# Notebook: a minibinder against a PAAR motif-containing protein

The surface to be covered is a strand near the target's C-terminal end, with the loops that flank it. The target is the PAAR motif-containing protein from Paludibacterium, possibly one domain of it. The binder is a minibinder of 67 residues.

Target sequence: MTTAQPYYLATIGSRTRRGGTVVTASSGMELIARVGDKVRYPDGSETEIVSGAGSLLLIAGRPAAIVGSELANGDRIVTTTQTSCAVMPEGKRAVGFLDPAYLGH

Starting binder sequence: DKYSSASRQYIIILRPVNLKLLKQVLKDLYEQLYGESVDVKKISKKFLEKLKKRAKENGIEIEFVPN

A model of the two together, with the target as the first chain:
Amino acid sequence: MTTAQPYYLATIGSRTRRGGTVVTASSGMELIARVGDKVRYPDGSETEIVSGAGSLLLIAGRPAAIVGSELANGDRIVTTTQTSCAVMPEGKRAVGFLDPAYLGH
Amino acid sequence: DKYSSASRQYIIILRPVNLKLLKQVLKDLYEQLYGESVDVKKISKKFLEKLKKRAKENGIEIEFVPN
């Protein structure tokens, strides 16, 4: 087993460095956040998640969001609500990992 | 992955702490690897072994860490 830093999957309720919270239009069946999901701030403004786990895990064609994912406004996800799933990319094979240009295909 | 370049695998670590979340992740990974939907009602050893084999063929190492 190679032991790089594990990156836990972000969820609805994950917090960001600048005080945002990952949200969806509903708290339905999709617990894991993905690239394209929204972050809401206390002042009512929103931004979106733009990077994630790359090709390692796709949720309906979009990369899963992780702790460390970048947001469109330069903020980053810093917490998660779960400890069941983490990813560890290995070297250059982690296509699109934390890469805002990678959209899942 | 028929030519395992072992240093190039991605590792997914799964812990059975939140079973609802774990089932969702397994469903998504299955859909990614097989291109078809599955209903993950129970996380059986047979299902995990099948998924691990398919994932490894695609450079993904699944590490299931029991509590």

Every structure here is modelled, and every rise or fall in binding is a shift in how a structure prediction model scores the interface. Nothing is measured.

On the target, the strand runs through C85, A86, V87 and M88. Beside it lie a greasy loop, L56 to I59, the turn at P89 and E90, and a short helix with R93 and A94. The binder lays its first strand, Y10 to L14, along the target strand, pairing backbone to backbone. Its first helix sets L21, V25, L29 and Q32 over the target's I32, C85, L57 and L58. I60, on the binder's second strand, rests on the target's L56.

Each variant is compared with the parent, the running best. A swap is carried forward only when the predicted binding improves.

## 1. R15K

In comparison to the parent, the binder carrying R15K shows no change in predicted affinity. The parent stays.

R15 sits in the loop after the binder's first strand. Its backbone hydrogen-bonds to the target's S84, and its side chain lies against that serine. K15 keeps the backbone bonds but loses the side-chain contact. Both residues are long and positively charged, so the swap is probably mild because the backbone does most of the work.

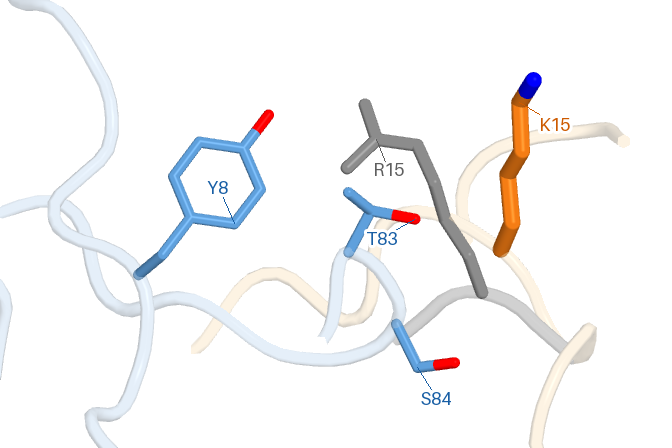
Close-up of R15K, with the old side chain gray, the new one orange and the target's Y8, T83 and S84 blue. Each close-up shows one of several predicted models, with close polar atoms joined by dashes; the description keeps to bonds found in a majority of the models.

## 2. Q9H, I11M, V25Y

For Q9H, I11M and V25Y together, the model expects binding to fall a long way. The parent stays.

In the parent, Q9 grazes the target's E90 from the loop before the first strand. I11, on that strand, pairs with M88 and leans on E90, while V25 on the first helix covers C85. The variant gets no dependable placement on the target, so its new contacts can't be read. Larger side chains at 11 and 25 may fit poorly, but the trial cannot say which swap does the harm.

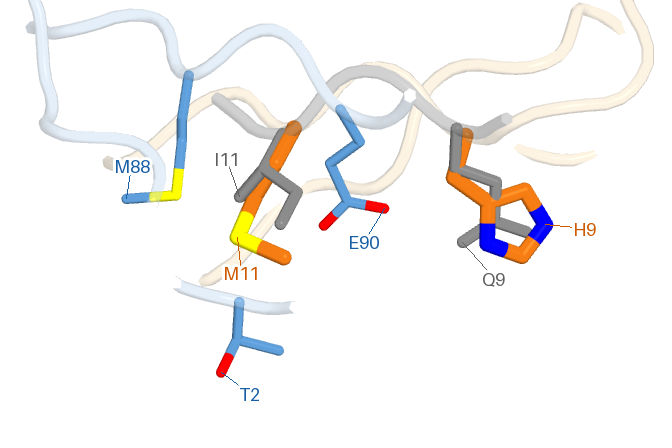
Close-up of I11M and Q9H, with the target's T2, M88 and E90.

## 3. S7V

S7V leaves the binder an equally good binder, by prediction. The parent stays.

Position 7 is in the binder's leading loop and has no steady contact with the target, before or after. Trading a small polar side chain for a greasy one therefore changes nothing visible at the interface.

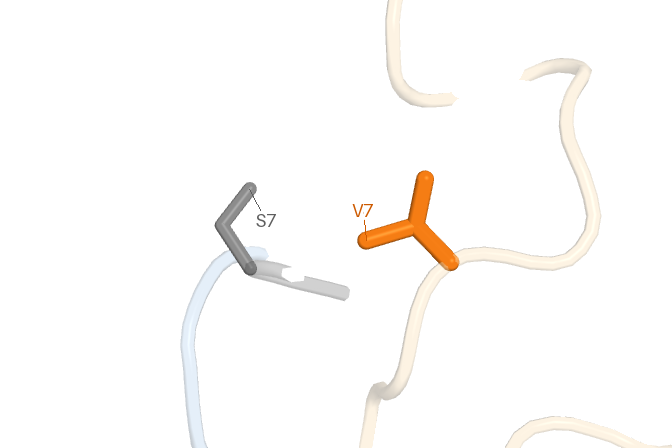
Close-up of S7V, the old binder laid onto the new pose, with no target residue close enough to be drawn.

## 4. D1T, R8I, E61G

Scored: D1T, R8I and E61G. Predicted verdict: neutral. The parent stays.

D1, in the leading loop, and E61, on the second strand, are clear of the target in both versions. R8, also in the leading loop, lightly touches the target's E90 and R93; I8 keeps only the touch on E90. Nearby, Q9 gains backbone pairing with E90. The positive charge at position 8 seems to matter little here, presumably because R8 is not yet firmly engaged.

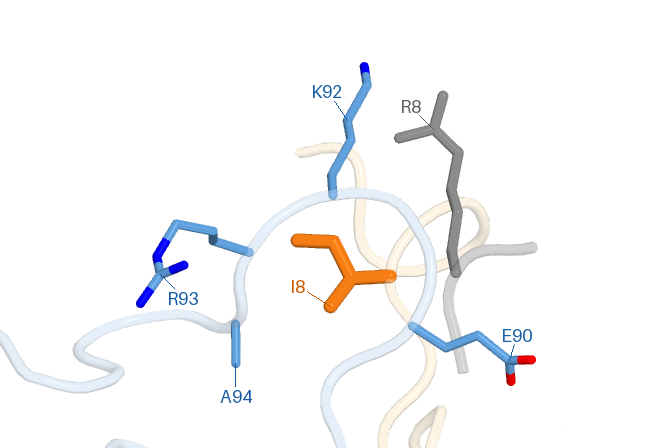
Close-up of R8I, with the target's E90, K92, R93 and A94.

## 5. L19I, L22V, K42E

The L19I, L22V and K42E swaps together boost predicted affinity for the target. This variant becomes the parent, and all of them are carried forward.

L19 and L22 sit on the first helix and K42 in a loop, none in steady contact with the target. Afterwards V22 grazes the target's S84 and C85, while I19 and E42 still touch nothing. Elsewhere, Q9 pairs its backbone with E90, and V25 reaches L57 as well as C85. The gain may come through these neighbors, but no single swap can be credited.

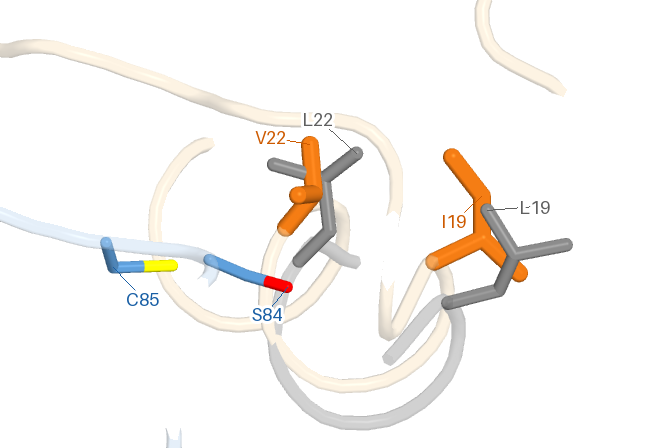
Close-up of L22V and L19I, with the target's S84 and C85.

## 6. I13W, N18H, K20Y

Change: I13W, N18H and K20Y. Predicted effect on the binder's hold on the target: looser. The parent stays.

I13, mid-strand, pairs with the target's A86 and covers A86 and M88. W13 keeps all that and adds P6. In the loop before the helix, N18 bonds to S84 through its backbone; H18 bonds to it through its side chain and lies against it. At the helix start, K20 only grazes E30, whereas Y20 rests on M29 and E30.

Yet Y10 loses its bond to the backbone of V95, and R15 loses one of its backbone bonds to S84. The added bulk may disturb the neighbors, though the contacts alone don't settle it.

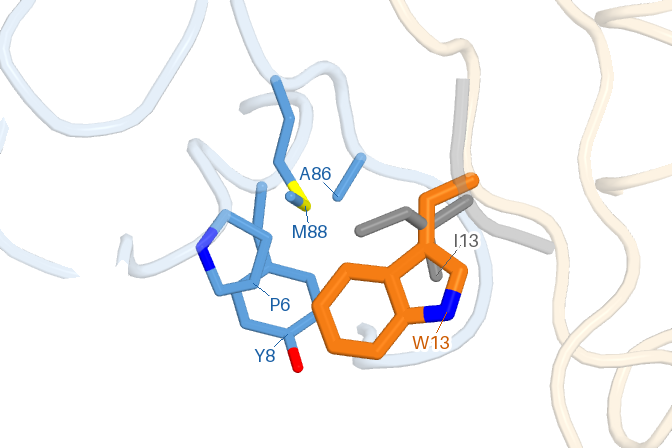
Close-up of I13W, with the target's P6, Y8, A86 and M88.

## 7. Q9Y, L21H, I60V

In comparison to the parent, the binder carrying Q9Y, L21H and I60V shows a loss of predicted affinity. The parent stays.

Q9 pairs its backbone with the target's E90; Y9 only brushes it. On the first helix, L21 covers Q82 and C85, while H21 shifts to L31, I32 and Q82. V60, on the second strand, still rests on L56 as I60 does. I11 also loses its packing against M88. A polar histidine probably suits this greasy patch less well than leucine, but the swaps arrive together.

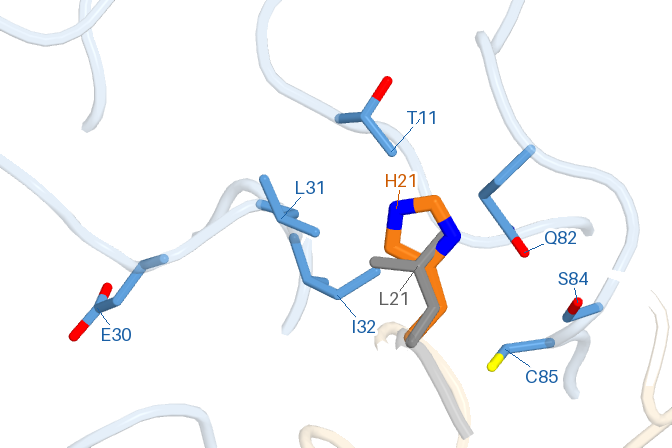
Close-up of L21H, with the target's T11, E30, L31, I32, Q82, S84 and C85.

## 8. I11T

For I11T, the model expects binding to fall. The parent stays.

I11 pairs with the target's M88 along the strand and sets its side chain against M88 and E90. T11 keeps the backbone pairing and loses both side-chain contacts. Threonine is smaller and more polar than isoleucine, so the likely cost is greasy cover over M88.

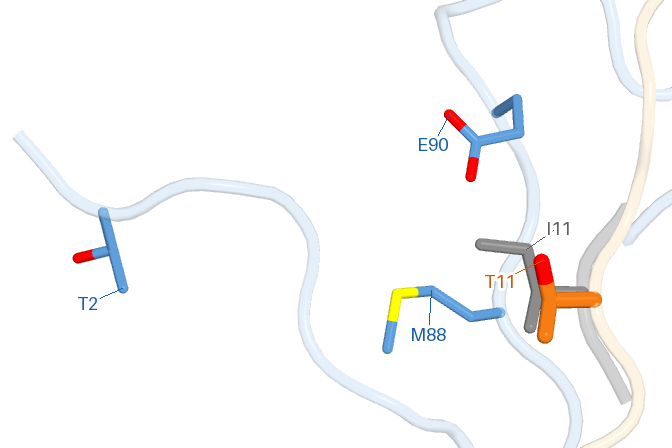
Close-up of I11T, with the target's T2, M88 and E90.

## 9. Y10F, K20Y, V22T

Y10F, K20Y and V22T leave the binder a weaker binder, by prediction. The parent stays.

Y10, at the start of the first strand, rests on the target's L56, P89 and A94, and its side chain bonds to the backbone of V95. F10 keeps that packing and adds R93, but has no hydroxyl and loses the bond. On the helix, Y20 grazes M29 where K20 grazed E30, and T22 touches C85 but no longer S84. The missing hydroxyl is a plausible cause, not an isolated one.

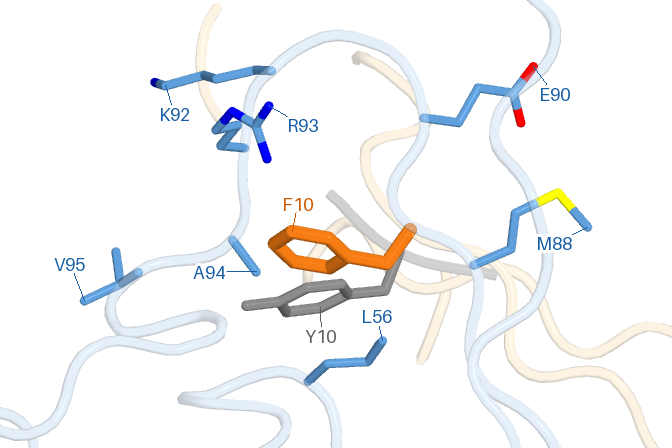
Close-up of Y10F, with the target's L56, M88, E90, K92, R93, A94 and V95.

## 10. S5Q, K20R, V22A

Scored: S5Q, K20R and V22A. Predicted verdict: loss. The parent stays.

Position 5, in the leading loop, has no steady target contact with either residue. K20's light touch on the target's E30 disappears with R20, even though the charge is kept. V22 grazes S84 and C85; A22 reaches only C85. Alanine's smaller side chain may give up useful cover, but these contacts are slight and leave the loss only partly explained.

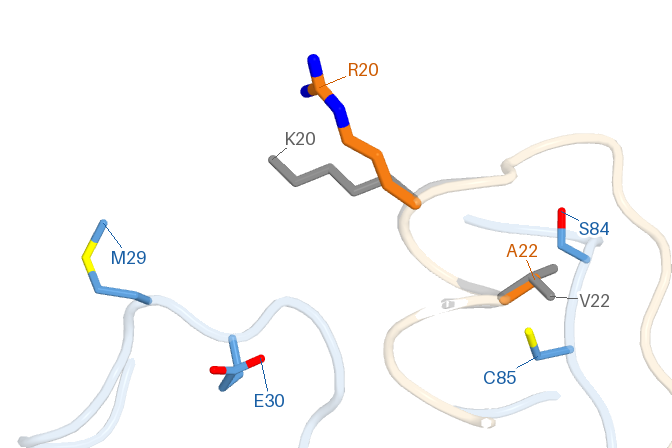
Close-up of K20R and V22A, with the target's M29, E30, S84 and C85.

## 11. S5E, I13V, L14A

The S5E, I13V and L14A swaps together compromise predicted affinity for the target. The parent stays.

E5 touches nothing, like S5. V13 keeps the strand pairing with the target's A86 but drops the side-chain packing on A86 and M88. L14, at the strand's end, covers C85; A14 merely grazes S84. Contacts fade nearby too: Y10 with the backbone of V95, I11 with E90, and I12 with L56. Trimming greasy side chains at 13 and 14 probably leaves the target strand less well covered.

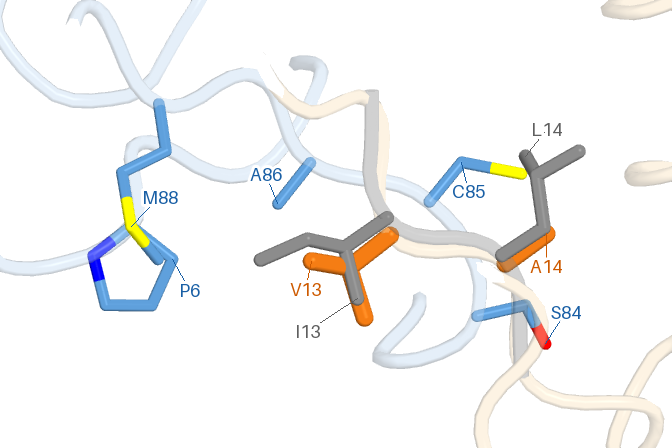
Close-up of I13V and L14A, with the target's P6, S84, C85, A86 and M88.

## 12. Y10S

Change: Y10S. Predicted effect on the binder's hold on the target: tighter. This variant becomes the parent, and S10 is carried forward.

Y10 rests on the target's L56, P89 and A94 and bonds to the backbone of V95. S10 still meets L56 and P89, gives up A94, and moves its side-chain bond to the backbone of E90.

Around it, R8 now lies against E90, Q24 reaches I32, and D28's side chain bonds to the backbone of A60. In exchange, Q9 loses its pairing with E90, and I11 its contact there. A small polar residue seems to suit this spot, perhaps by letting the neighbors settle closer. Being alone, this swap earns the credit.

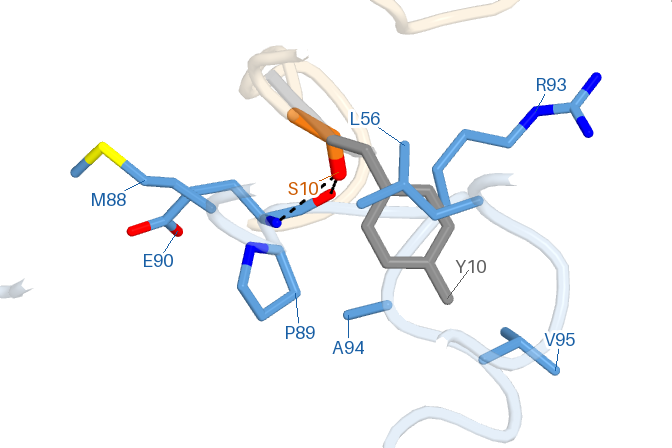
Close-up of Y10S, with the target's L56, M88, P89, E90, R93, A94 and V95.

## 13. S37K

In comparison to the parent, the binder carrying S37K shows no change in predicted affinity. The parent stays.

S37 lies in a loop away from the target, and K37 finds no steady contact either. An added positive charge here appears to be too remote to matter.

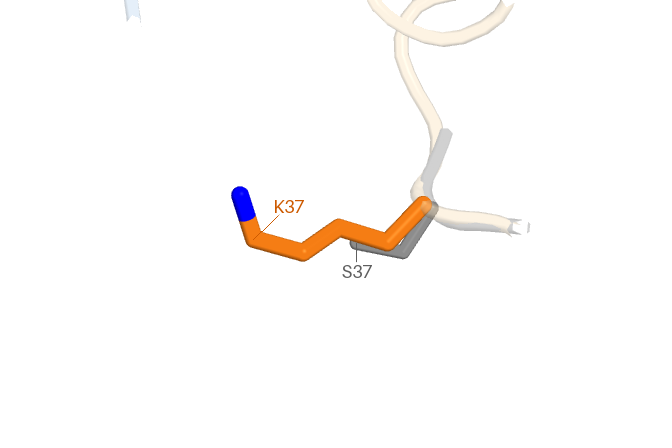
Close-up of S37K, with no target residue close enough to be drawn.

## 14. R8Q, S10L, I13M

For R8Q, S10L and I13M, the model expects binding to fall. The parent stays.

R8 now forms a salt bridge with the target's E90; uncharged Q8 can offer only a hydrogen bond. L10 covers L56, V87 and F97, but loses P89 and the bond to the backbone of E90. M13 keeps its pairing with A86 and its contact with M88, but not its packing on A86.

Q9 regains its pairing with E90, while V17 loses its backbone bond to S84 and N58 its bonds to R93. Losing the charge at 8 and the polar group at 10 likely hurts, in shares that can't be separated.

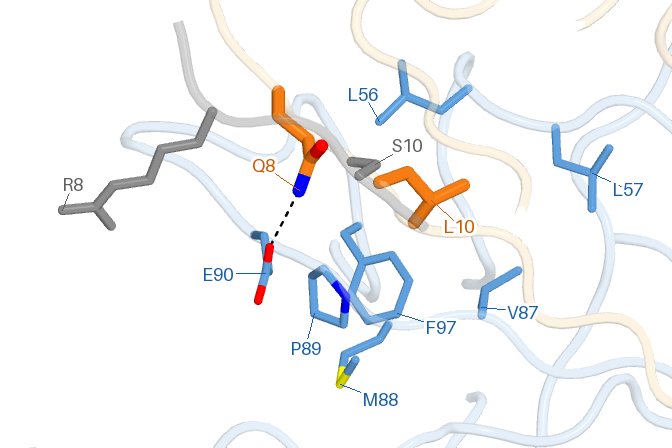
Close-up of S10L and R8Q, with the target's L56, L57, V87, M88, P89, E90 and F97.

## 15. D28Y

D28Y leaves the binder an equally good binder, by prediction. The parent stays.

D28, on the first helix, rests on the target's I59 and bonds to the backbone of A60. Y28 keeps I59 and drops that bond. R8 gains a backbone bond to R93, but V17 loses S84, Q24 loses I32, and Q32 loses the backbone of L56. Tyrosine's large aromatic ring may offset the lost polar contact; the contact changes alone would suggest a worse result.

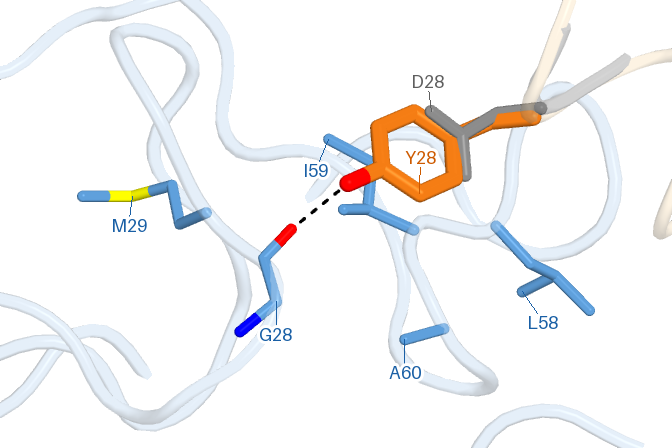
Close-up of D28Y, with the target's G28, M29, L58, I59 and A60.

## 16. I11T, V17S, D28Y

Scored: I11T, V17S and D28Y. Predicted verdict: neutral. The parent stays.

T11 keeps both the pairing and the packing with the target's M88. S17, in the loop after the first strand, only grazes S84, where V17 had a backbone bond. Y28 stays on I59 and adds packing and a hydrogen bond at E30, in place of D28's bond to A60. R15 and N18 lose backbone bonds to S84, and Q24 loses I32. The new contact at E30 may help balance these losses.

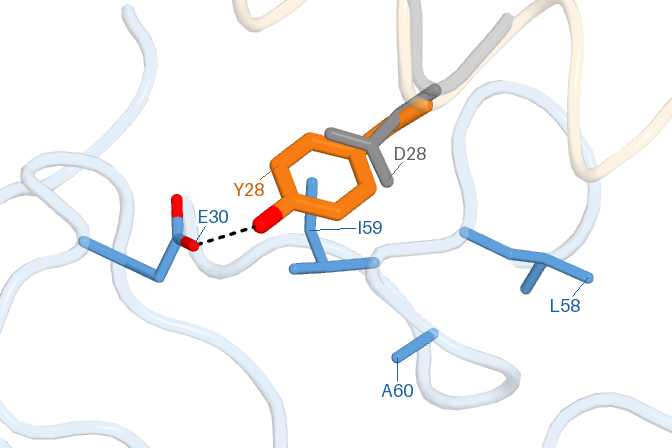
Close-up of D28Y, with the target's E30, L58, I59 and A60.

## 17. S10I, V17I, L33E

The S10I, V17I and L33E swaps together severely compromise predicted affinity for the target. The parent stays.

I10 still covers the target's L56 but loses P89 and the bond to the backbone of E90. I17 grazes T83 and S84 without V17's backbone bond. L33, far along the first helix, lightly touches R93; E33 doesn't, despite its opposite charge. R8, I12 and I13 also lose packing on E90, L56 and A86 respectively. Isoleucine can't replace serine's side-chain hydrogen bond, a likely part of the large loss.

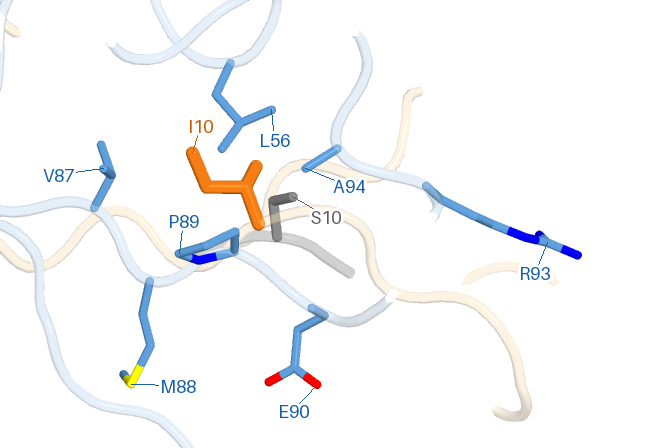
Close-up of S10I, with the target's L56, V87, M88, P89, E90, R93 and A94.

## 18. V25L, Q32F, N58W

Change: V25L, Q32F and N58W. Predicted effect on the binder's hold on the target: far looser. The parent stays.

V25 covers the target's L57 and C85. Further along the same helix, Q32 bonds to the backbone of S55, L56 and L58 while resting on L57 and L58. N58, on the second helix, bonds to R93. The model finds no trustworthy docking for the variant, so these contacts have no readable replacements. Phenylalanine can't make glutamine's side-chain hydrogen bonds, which may weigh heavily, but the swaps aren't separated.

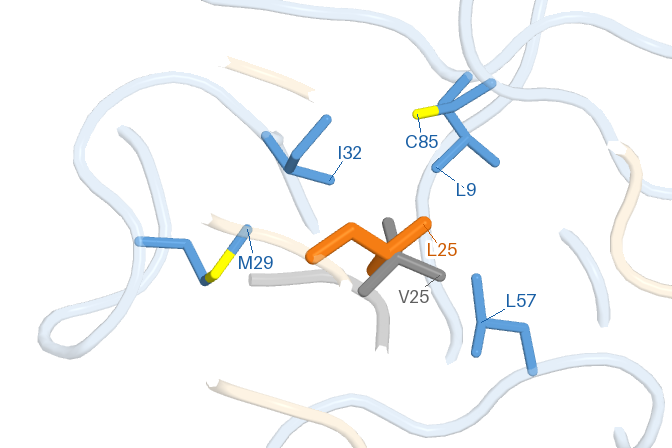
Close-up of V25L, with the target's L9, M29, I32, L57 and C85.

## 19. I11T

In comparison to the parent, the binder carrying I11T shows no change in predicted affinity. The parent stays.

Here T11 keeps I11's backbone pairing with the target's M88 and its packing there. With Y10 beside it, the same swap lost that packing and was predicted to weaken binding; with S10 it does neither. Keeping cover over M88 is the likely difference.

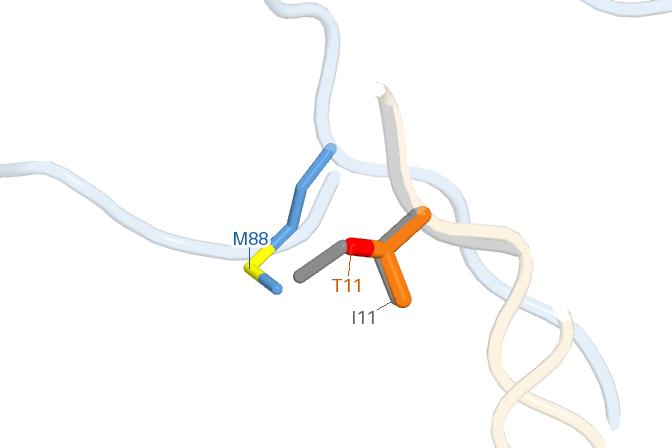
Close-up of I11T, with the target's M88.

## The best design

The overall best is the Y10S variant, which also carries L19I, L22V and K42E. Its predicted binding is far better than the starting design's, and the model is confident in its interface.

Final binder sequence: DKYSSASRQSIIILRPVNIKLVKQVLKDLYEQLYGESVDVKEISKKFLEKLKKRAKENGIEIEFVPN

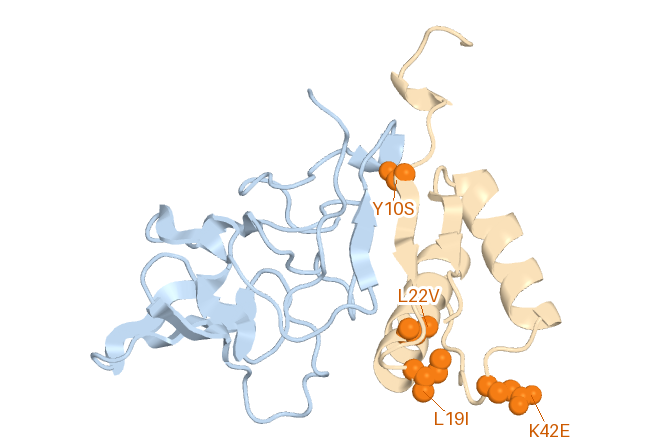
The whole final complex, target pale blue and binder pale orange, with the side chains that differ from the start as orange spheres.

## What this target wants from a binder

The predictions favor a strand laid along the target's C85 to M88, with greasy side chains covering it. Keep isoleucine at 13 and leucine at 14: tryptophan, valine and methionine at 13, and alanine at 14, all appear in weaker variants, though never alone. Position 11 accepts threonine when S10 is beside it and contact with M88 survives.

At position 10, the predictions favor a small polar side chain that can bond to the backbone of E90. Serine wins there by itself; phenylalanine, leucine and isoleucine all appear in losing groups. Arginine at 8 is worth keeping beside S10, where it meets the negative charge of E90, although its removal cost nothing before that contact formed.

On the first helix, keep L21 and V25 against the greasy patch around I32, L57 and C85, and Q32 for the loop backbone from S55 to L58. Avoid histidine at 21, tyrosine or leucine at 25, and phenylalanine at 32, with the caution that each was tried only in company. Valine at 22 belongs to a winning group, while threonine and alanine there belong to losing ones. Position 28 is freer: aspartate and tyrosine fare alike.

Near S84, lysine can stand in for arginine at 15, so backbone bonding seems to matter more than the exact side chain. Changes at 7 and 37, away from the target, are predicted to do little. Above all, the predictions warn against adding bulk or grease merely to gain contacts: W13 and L10 both reach new target residues, yet their variants are expected to bind less well.